Mutating a helical minibinder against an Asgard SpoVT-AbrB domain protein

The target was a SpoVT-AbrB domain-containing protein from the Asgard group: MNKEQILRSTLNLNIIENHNLLYFNIPKEIVQKLALTANDLLEYDVRENLFFFRKKGSQSKPKKIQHNIFSGLQVERNVTRNNTVLRTNLPKEVAQPLAIKKGDKVEIIFDGKVIVGHKKL

The starting design was an 88-residue minibinder: MSEEERKEMNKRLKEILDEIYEIISILRKKVEEKKKKGDKDYKEIKEIVKILKEIIEEISKLPGLSNEVKAHANFNLIALDSIEEAIQ

The two are predicted to dock like this:
Amino acid sequence: MNKEQILRSTLNLNIIENHNLLYFNIPKEIVQKLALTANDLLEYDVRENLFFFRKKGSQSKPKKIQHNIFSGLQVERNVTRNNTVLRTNLPKEVAQPLAIKKGDKVEIIFDGKVIVGHKKL
Amino acid sequence: MSEEERKEMNKRLKEILDEIYEIISILRKKVEEKKKKGDKDYKEIKEIVKILKEIIEEISKLPGLSNEVKAHANFNLIALDSIEEAIQ
């Protein structure tokens, strides 16, 4: 077993609701690995029962050979600061197809480059 | 298929995808090592990536996959695409 066998993180999101909008606090590991700051933009996509997000502007090359994500849904949300944490909306374009509501268990998978999420159960 | 059979299948598929991710992690390190040495022979790595993608694509065709299994399958495919980009 090499020392980098556990680079992948499985993280749970706490889905917050305020005025019928959904938010989550961005896990500090993701903030650090993506070097997120307030006013950065996150791009989202939805495919089947999954959602994906990434920092906008983080791609330096065309994605011709990449798996076909981020190709159709053009939904972006700001990163905002709430005290010591960074927060962002979970867009309705993501939440509605996946039936995500406050209190649902949402899991994301992250290794410093790719974030894939799903509603658990 | 019964609910218990579906849960057992998904548990086993998750274990397989975790093992595949361990291999992907090793391949990332080998690519980094080769780049540091100026070694441009990626033949073995390309072959392994192809095999892993084929396995994950076959898994993805199975009926009754949990959202967790689908998420890990897609995660691994994206990671493999990233390796292919790095060695082309």
């Amino acid at each position: 077993m090499n020392k980098e066998q556990i680079l992948r993180s499985t993280l749970n999101l706490n889905i917050i609701e305020n005025h019928n909008l959904l938010y989550f606090n961005i896990p500090k590991e993701i903030v650090q690995k993506l070097a997120l700051t307030a006013n950065d933009l996150l791009e989202y996509d939805v495919r089947e029962n999954l959602f994906f997000f990434r920092k906008k502007g983080s791609q330096s090359k065309p994605k011709k050979i990449q798996h076909n994500i981020f190709s159709g849904l053009q939904v972006e949300r700001n990163v905002t600061r709430n005290n010591t944490v960074l927060r962002t909306n979970l867009p309705k374009e993501v939440a509605q197809p996946l039936a995500i509501k406050k209190g649902d268990k949402v899991e994301i998978i992250f290794d410093g480059k790719v974030i894939v999420g799903h509603k658990k159960l | 298929m019964s609910e218990e059979e579906r849960k057992e299948m998904n548990k086993r598929l998750k274990e397989i995808l975790d093992e595949i991710y361990e291999i992907i992690s090793i391949l990332r390190k080998k690519v980094e090592e080769k780049k540091k040495k100026g070694d441009k022979d990626y033949k073995e790595i390309k072959e392994i990536v192809k095999i892993l993608k084929e396995i994950i694509e076959e898994i993805s065709k199975l009926p009754g996959l949990s959202n967790e299994v689908k998420a890990h399958a897609n995660f691994n495919l994206i990671a493999l695409d990233s390796i292919e980009e790095a060695i082309q």

The site lay across the target's strands and adjoining loops, where hydrophobic Leu50, Phe52, Ile109, Val114 and Val116 were bordered by Arg8, Glu107, Asp111 and His118. The binder laid its third helix over this surface, while its first helix reached the target's Arg8 and Asp111. All structures and binding changes here came from computer predictions for each variant, and none was measured.

Round one changed the binder's Ala71 to Thr, and with that it was predicted to bind far less avidly. Ala71, in the third helix, had rested against the target's His118, and the variant could not be placed reliably. A beta-branched side chain may have been too bulky there.

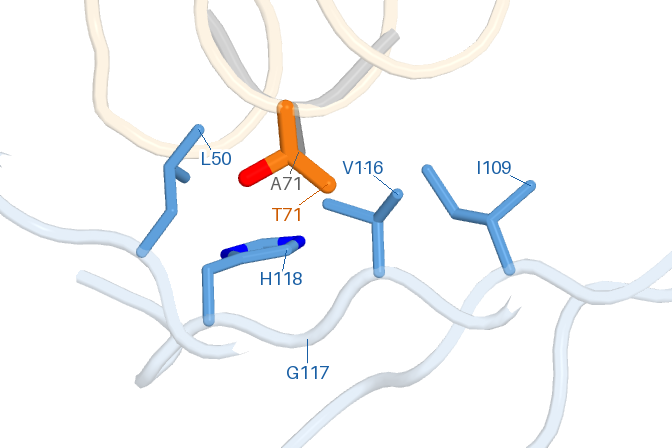
Ala71 to Thr on the earlier pose near the target's Val116 and His118, with the old side chain gray, the new one orange and target residues blue. Only one of the repeated predictions is pictured each time, with dashes for its possible hydrogen bonds; some don't hold up in repeat predictions, and the text doesn't count them.

In round two, the binder with Glu68 to Asp was predicted to fall far short of the best design so far, still the starting one. Glu68, in the third helix, had sat near the target's like-charged Glu107. Asp kept that charge and is a poorer helix former, which might explain why no dependable complex emerged.

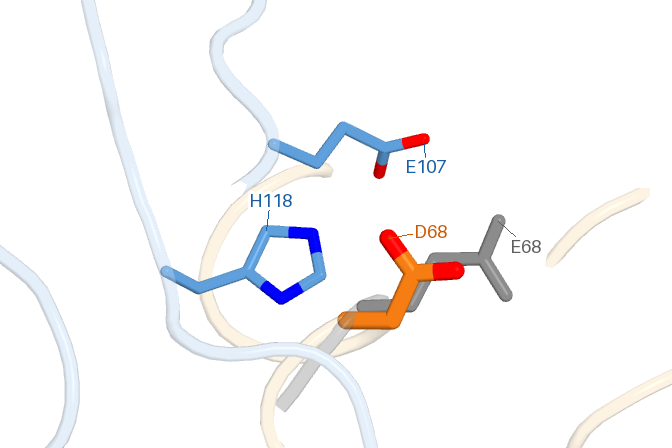
Glu68 to Asp, overlaid on the earlier pose beside the target's Glu107 and His118.

Relative to the start, round three's Glu22 to Ala was computed to bind much worse. This first-helix residue had only grazed the target's Gln5, so the contacts did not explain the result.

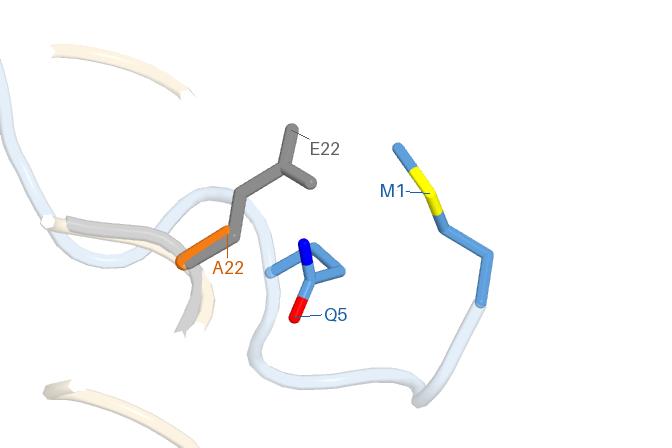
Glu22 to Ala on the earlier pose, near the target's Met1 and Gln5.

Under round four's Tyr21 to Glu, His72 to Leu and Asp81 to Ser, the modelled interface became far weaker, with no clear binding geometry. The binder's Tyr21 had hydrogen-bonded to the target's Asp111, and its His72 to the target's Arg8, while Asp81 was peripheral. Glu probably faced repulsion from the target's aspartate, and a Leu side chain cannot hydrogen-bond, but neither effect was isolated.

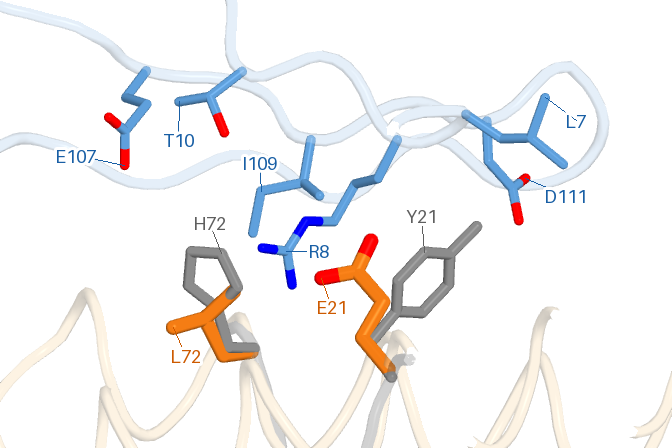
His72 to Leu and Tyr21 to Glu on the earlier pose, with the target's Arg8, Ile109 and Asp111.

I'd call round five's Lys29 to Arg, Asn67 to Tyr and Glu85 to Arg a heavy loser for predicted binding. The binder's Lys29 had touched the target's Glu4, and Glu85 made only glancing contact. Asn67 seemingly had most to lose, since its small amide suited a spot where it hydrogen-bonded to the target's Asn49 and Lys119 backbone.

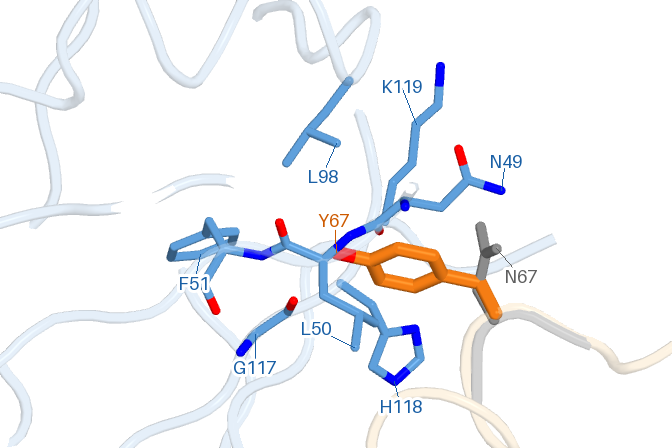
Asn67 to Tyr, superimposed on the earlier pose by the target's Asn49, His118 and Lys119.

With Glu85 to Ile alone in round six, the binder was expected to hold the target far less tightly. Glu85, late in the third helix, had merely brushed the target's Lys61 and Pro62, too little to explain this. An acid may suit that lysine-rich loop through longer-range attraction.

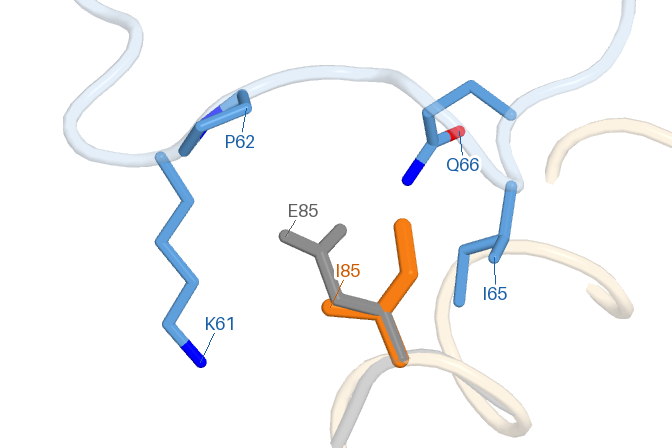
Glu85 to Ile on the earlier pose, near the target's Lys61, Pro62 and Ile65.

In round seven, the binder with Ala79 to Asn was predicted to outbind the start. Ala79, in the third helix, had made no lasting contact, whereas Asn hydrogen-bonded to the target's Asp111. Offering an amide donor to that carboxylate likely accounted for the gain, and this became the best design so far.

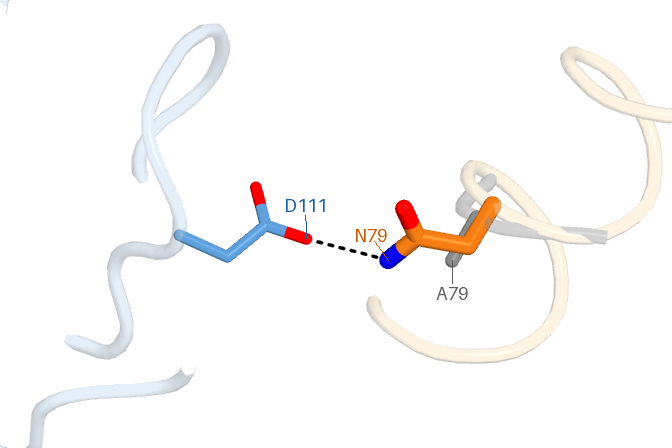
Ala79 to Asn beside the target's Asp111.

Relative to that design, round eight's Arg28 to Tyr, His72 to Met and Glu85 to Phe were predicted to bind far worse. The binder's Arg28 had formed a salt bridge with the target's Asp111, His72 had lain against the target's Arg8 and Ile109, and Glu85 had picked up a hydrogen bond to the target's Ser60. Without a trustworthy new complex, the blame could not be divided.

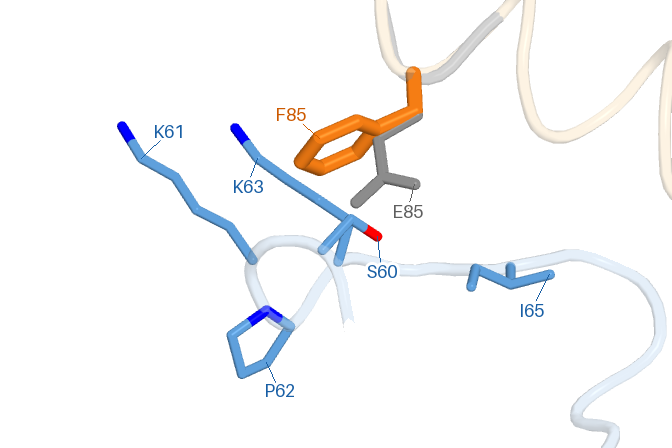
Glu85 to Phe, laid over the earlier pose near the target's Ser60, Lys61 and Pro62.

Under round nine's Lys14 to Gln, Asn67 to Thr and Glu85 to Trp, the computed interface weakened sharply. Gln removed a first-helix positive charge near the target's Arg8. Any benefit was apparently outweighed by changing the residues that had met the target's His118 and Ser60.

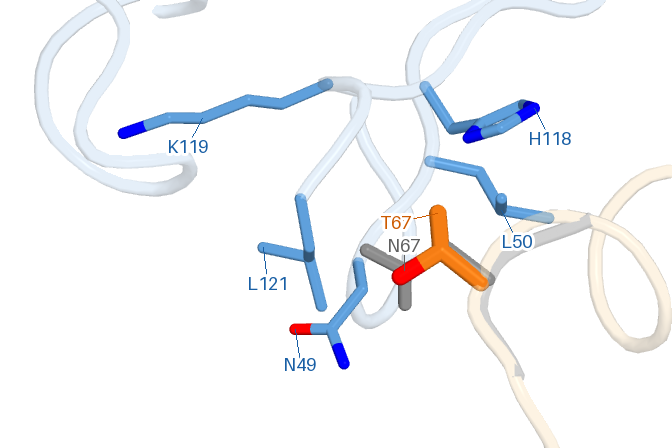
Asn67 to Thr on the earlier pose, with the target's Asn49, Leu50 and His118.

I'd call round ten's Tyr21 to Glu, Ser25 to Tyr and Asn79 to Ser a big predicted loss. The first helix gave up a ring that had leaned on the target's Arg8 and gained bulk where Ser25 had no regular partner. Ser79 may also have been too short to reach the target's Asp111.

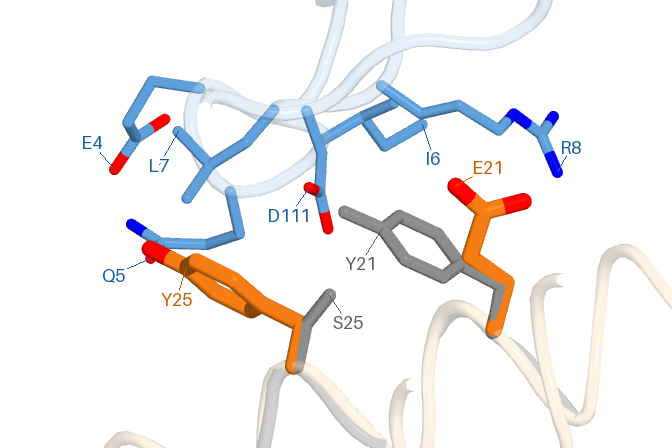
Tyr21 to Glu and Ser25 to Tyr on the earlier pose, near the target's Ile6, Arg8 and Asp111.

With Lys53 to Arg, His72 to Tyr and Phe75 to Ala in round eleven, the binder was modelled as binding far less avidly. Lys53, in the second helix, had no persistent contact, but His72 and Phe75 had both met the target's Arg8 and Ile109. Phe75 had also covered the target's Phe110, Asp111 and Val116, so I suspect Ala left a central hollow.

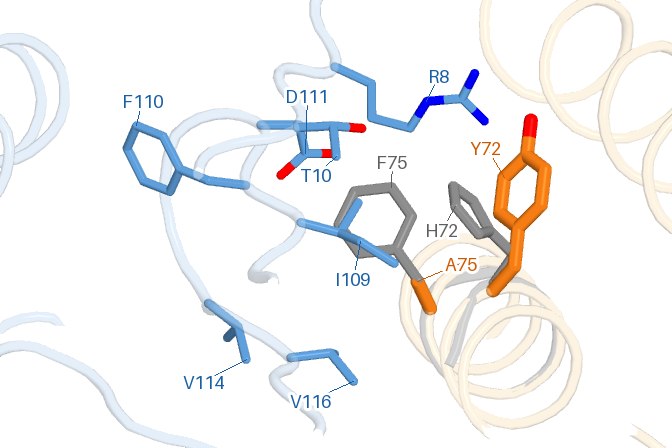
Phe75 to Ala and His72 to Tyr on the earlier pose, over the target's Arg8, Ile109 and Val116.

In round twelve, the binder with Glu22 to Val, Glu68 to Asn and Phe75 to Asn badly underperformed the best design so far in the prediction. Glu22 had no steady partner, and Asn68 removed a like charge near the target's Glu107. Asn75 was plausibly too small to replace the ring, although changing Glu22 alone had already been costly.

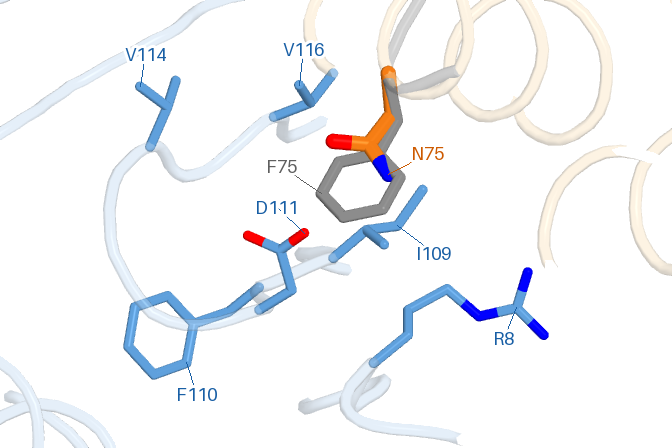
Phe75 to Asn, overlaid on the earlier pose by the target's Ile109, Asp111 and Val116.

Relative to the best design so far, round thirteen's Asp18 to Glu, Ala71 to Leu and Asn79 to Ala were expected to bind much worse. They lengthened a first-helix acid paired with the target's Arg8, added bulk against its His118 and removed the amide bonded to its Asp111. Crowding at binder position 71 would fit round one, but was not isolated here.

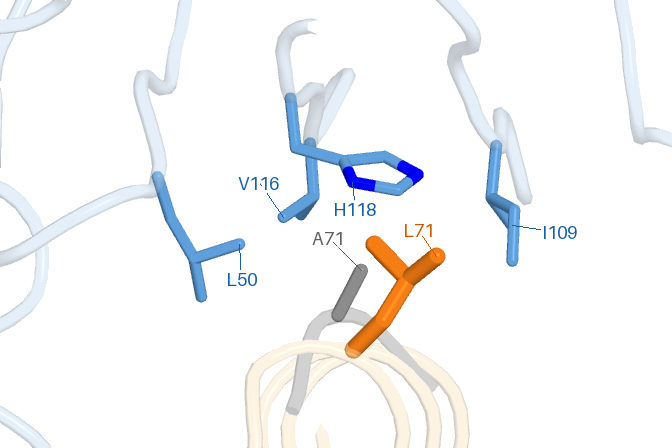
Ala71 to Leu among the target's Leu50, Ile109, Val116 and His118.

Under round fourteen's Glu85 to Met, the predicted interface became far weaker, and the binder had no well-defined placement. Glu85 had hydrogen-bonded to the target's Ser60. Since Met is similarly long and comfortable in helices, the missing carboxylate seemed the likely cause.

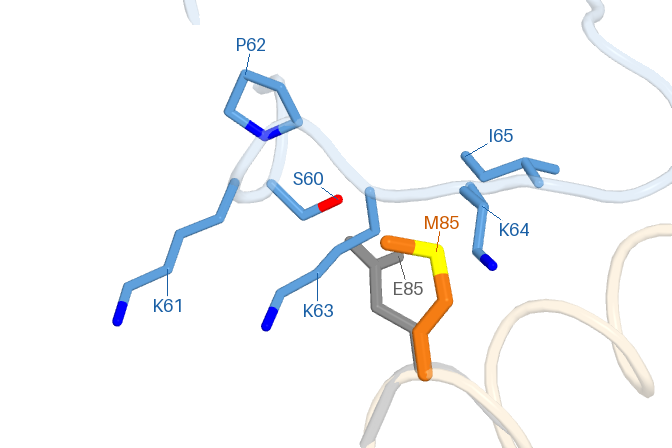
Glu85 to Met on the earlier pose, along the target's loop from Ser60 to Ile65.

I'd call round fifteen's Asp18 to Ser, Leu77 to Gly and Glu85 to Asn a severe loser for computed binding. The old residues had respectively engaged the target's Arg8, His67 and Ser60. Two acids disappeared beside basic parts of the target, and Gly may have loosened the third helix as well.

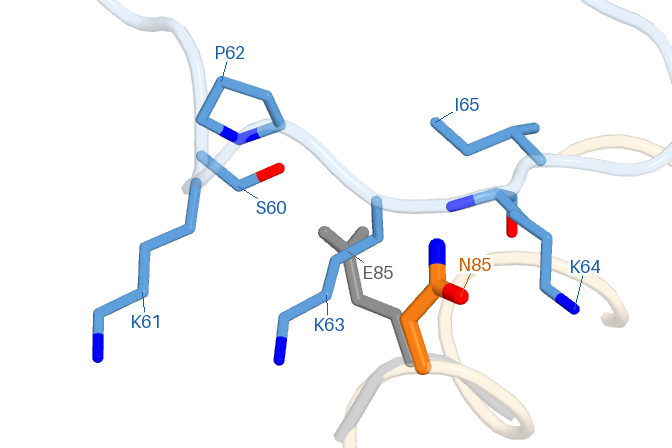
Glu85 to Asn on the earlier pose, beside the target's Ser60, Lys61 and Lys63.

With His72 to Phe, Phe75 to His and Asn76 to Asp in round sixteen, the binder was predicted to bind more avidly, and all three were kept. Phe72 preserved the packing against the target's Arg8 and Ile109. His75 still covered the target's Ile109 and Val116, and added hydrogen bonds to its Arg8 and Val114 backbone. Asp76 formed a salt bridge with the target's Arg8, where Asn had made no lasting contact.

Elsewhere, the backbone of the binder's Leu17 bonded to that same arginine, while its Arg28 lost the salt bridge to the target's Asp111. Surrounding the target's arginine with polar partners probably helped, though no single mutation could take the credit.

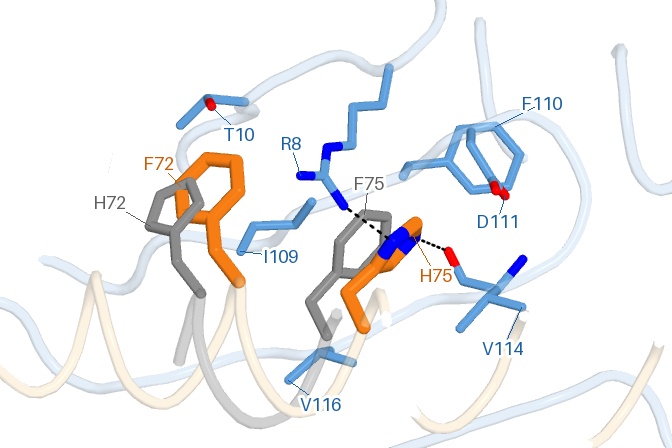
Phe75 to His and His72 to Phe with the target's Arg8, Ile109, Val114 and Val116.

In round seventeen, the binder with Glu68 to Arg, Asn74 to Ala and Ser82 to Phe was predicted to outbind the best design so far by a wide margin, and replaced it. Arg68 turned a like-charge encounter with the target's Glu107 into a salt bridge and lay against its His118. Ser82 had lacked a steady partner, but Phe reached the target's Gln59, Pro62, Lys113 and Val114. Ala74 only skimmed the target's Leu50, where Asn had packed. Matched charge and added nonpolar contact were both plausible contributors.

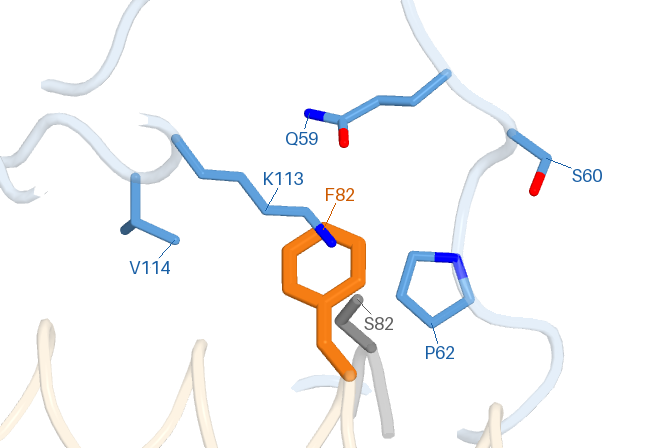
Ser82 to Phe among the target's Gln59, Pro62, Lys113 and Val114.

Relative to this design, round eighteen's Phe82 to Tyr, Glu84 to Asp and Gln88 to Asp were computed to bind about the same, and were not kept. Tyr82 retained the target's Pro62, Lys113 and Val114 as neighbours but not its Gln59, and neither new acid near the binder's end found a partner. The binder's Asp81 gained a hydrogen bond to the target's His67, without evident net benefit.

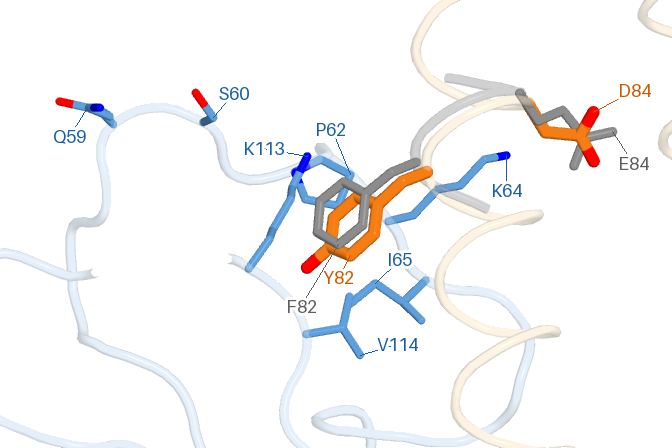
Phe82 to Tyr and Glu84 to Asp near the target's Pro62, Lys64, Lys113 and Val114.

Under round nineteen's Tyr21 to Ala, Phe72 to Arg and His75 to Met, the modelled interface became weaker, and the mutations were dropped. Ala21 gave up the tyrosine's packing and its hydrogen bond to the target's Asp111. Arg72 bonded to the target's Thr10 but brought positive charge close to its Arg8. Met75 kept much of the packing without histidine's hydrogen bonds. Any of these could have contributed.

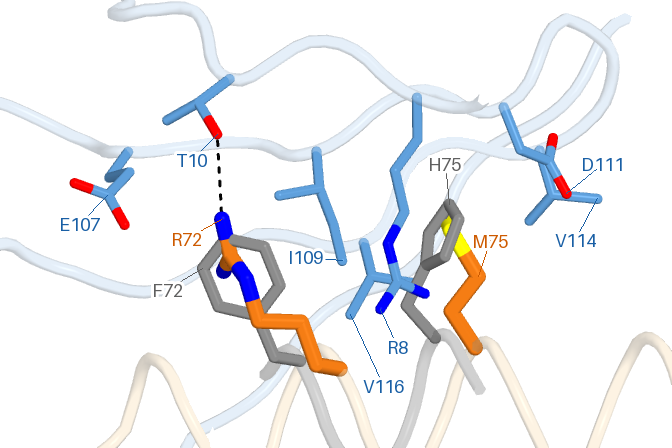
His75 to Met and Phe72 to Arg with the target's Arg8, Thr10 and Ile109.

The best design overall came from round seventeen and was predicted to bind far better than the start. It carried Glu68 to Arg, His72 to Phe, Asn74 to Ala, Phe75 to His, Asn76 to Asp, Ala79 to Asn and Ser82 to Phe, all in the third helix.

Its sequence was: MSEEERKEMNKRLKEILDEIYEIISILRKKVEEKKKKGDKDYKEIKEIVKILKEIIEEISKLPGLSNRVKAFAAHDLINLDFIEEAIQ

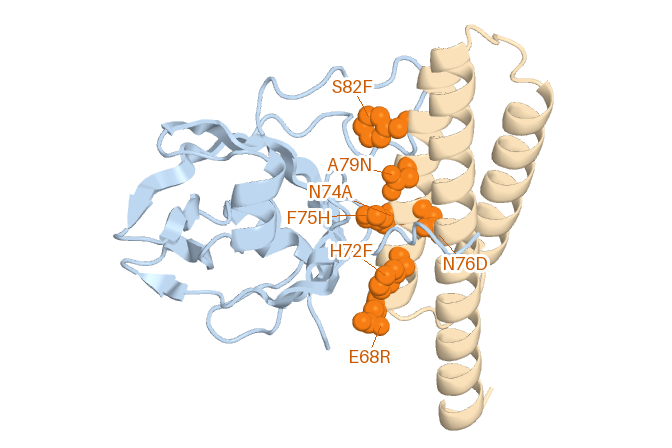
The whole final complex, with the target pale blue, the binder pale orange and side chains that differ from the start as orange spheres.

The predictions favored a binder that answered the target's charged residues while covering the hydrophobic surface between them. The target's Arg8 was met by acids at binder positions 18 and 76 and by the rings of the binder's Tyr21, Phe72 and His75. The target's Asp111 took hydrogen bonds from the binder's Tyr21 and Asn79, and its Glu107 paired with the binder's Arg68. Of the kept mutations, only Asn79 was shown to help by itself.

For packing, the favored design had a small Ala71 against the target's His118, a hydrophobic Ile78 against its Phe52, Ile69, Phe70 and Val114, and an aromatic ring at 82 against its Pro62, where Phe and Tyr both seemed acceptable. Binder position 85 was best left as Glu, since every variant that replaced it fared far worse.

The single mutations argued against Thr at binder position 71, Asp at 68, a hydrophobic residue at 85 and, for unclear reasons, Ala at 22. More tentatively, because those changes came in groups, the predictions also disfavored replacing the binder's Asn67, removing its rings at 21 or 75, and placing a new positive charge beside the target's Arg8.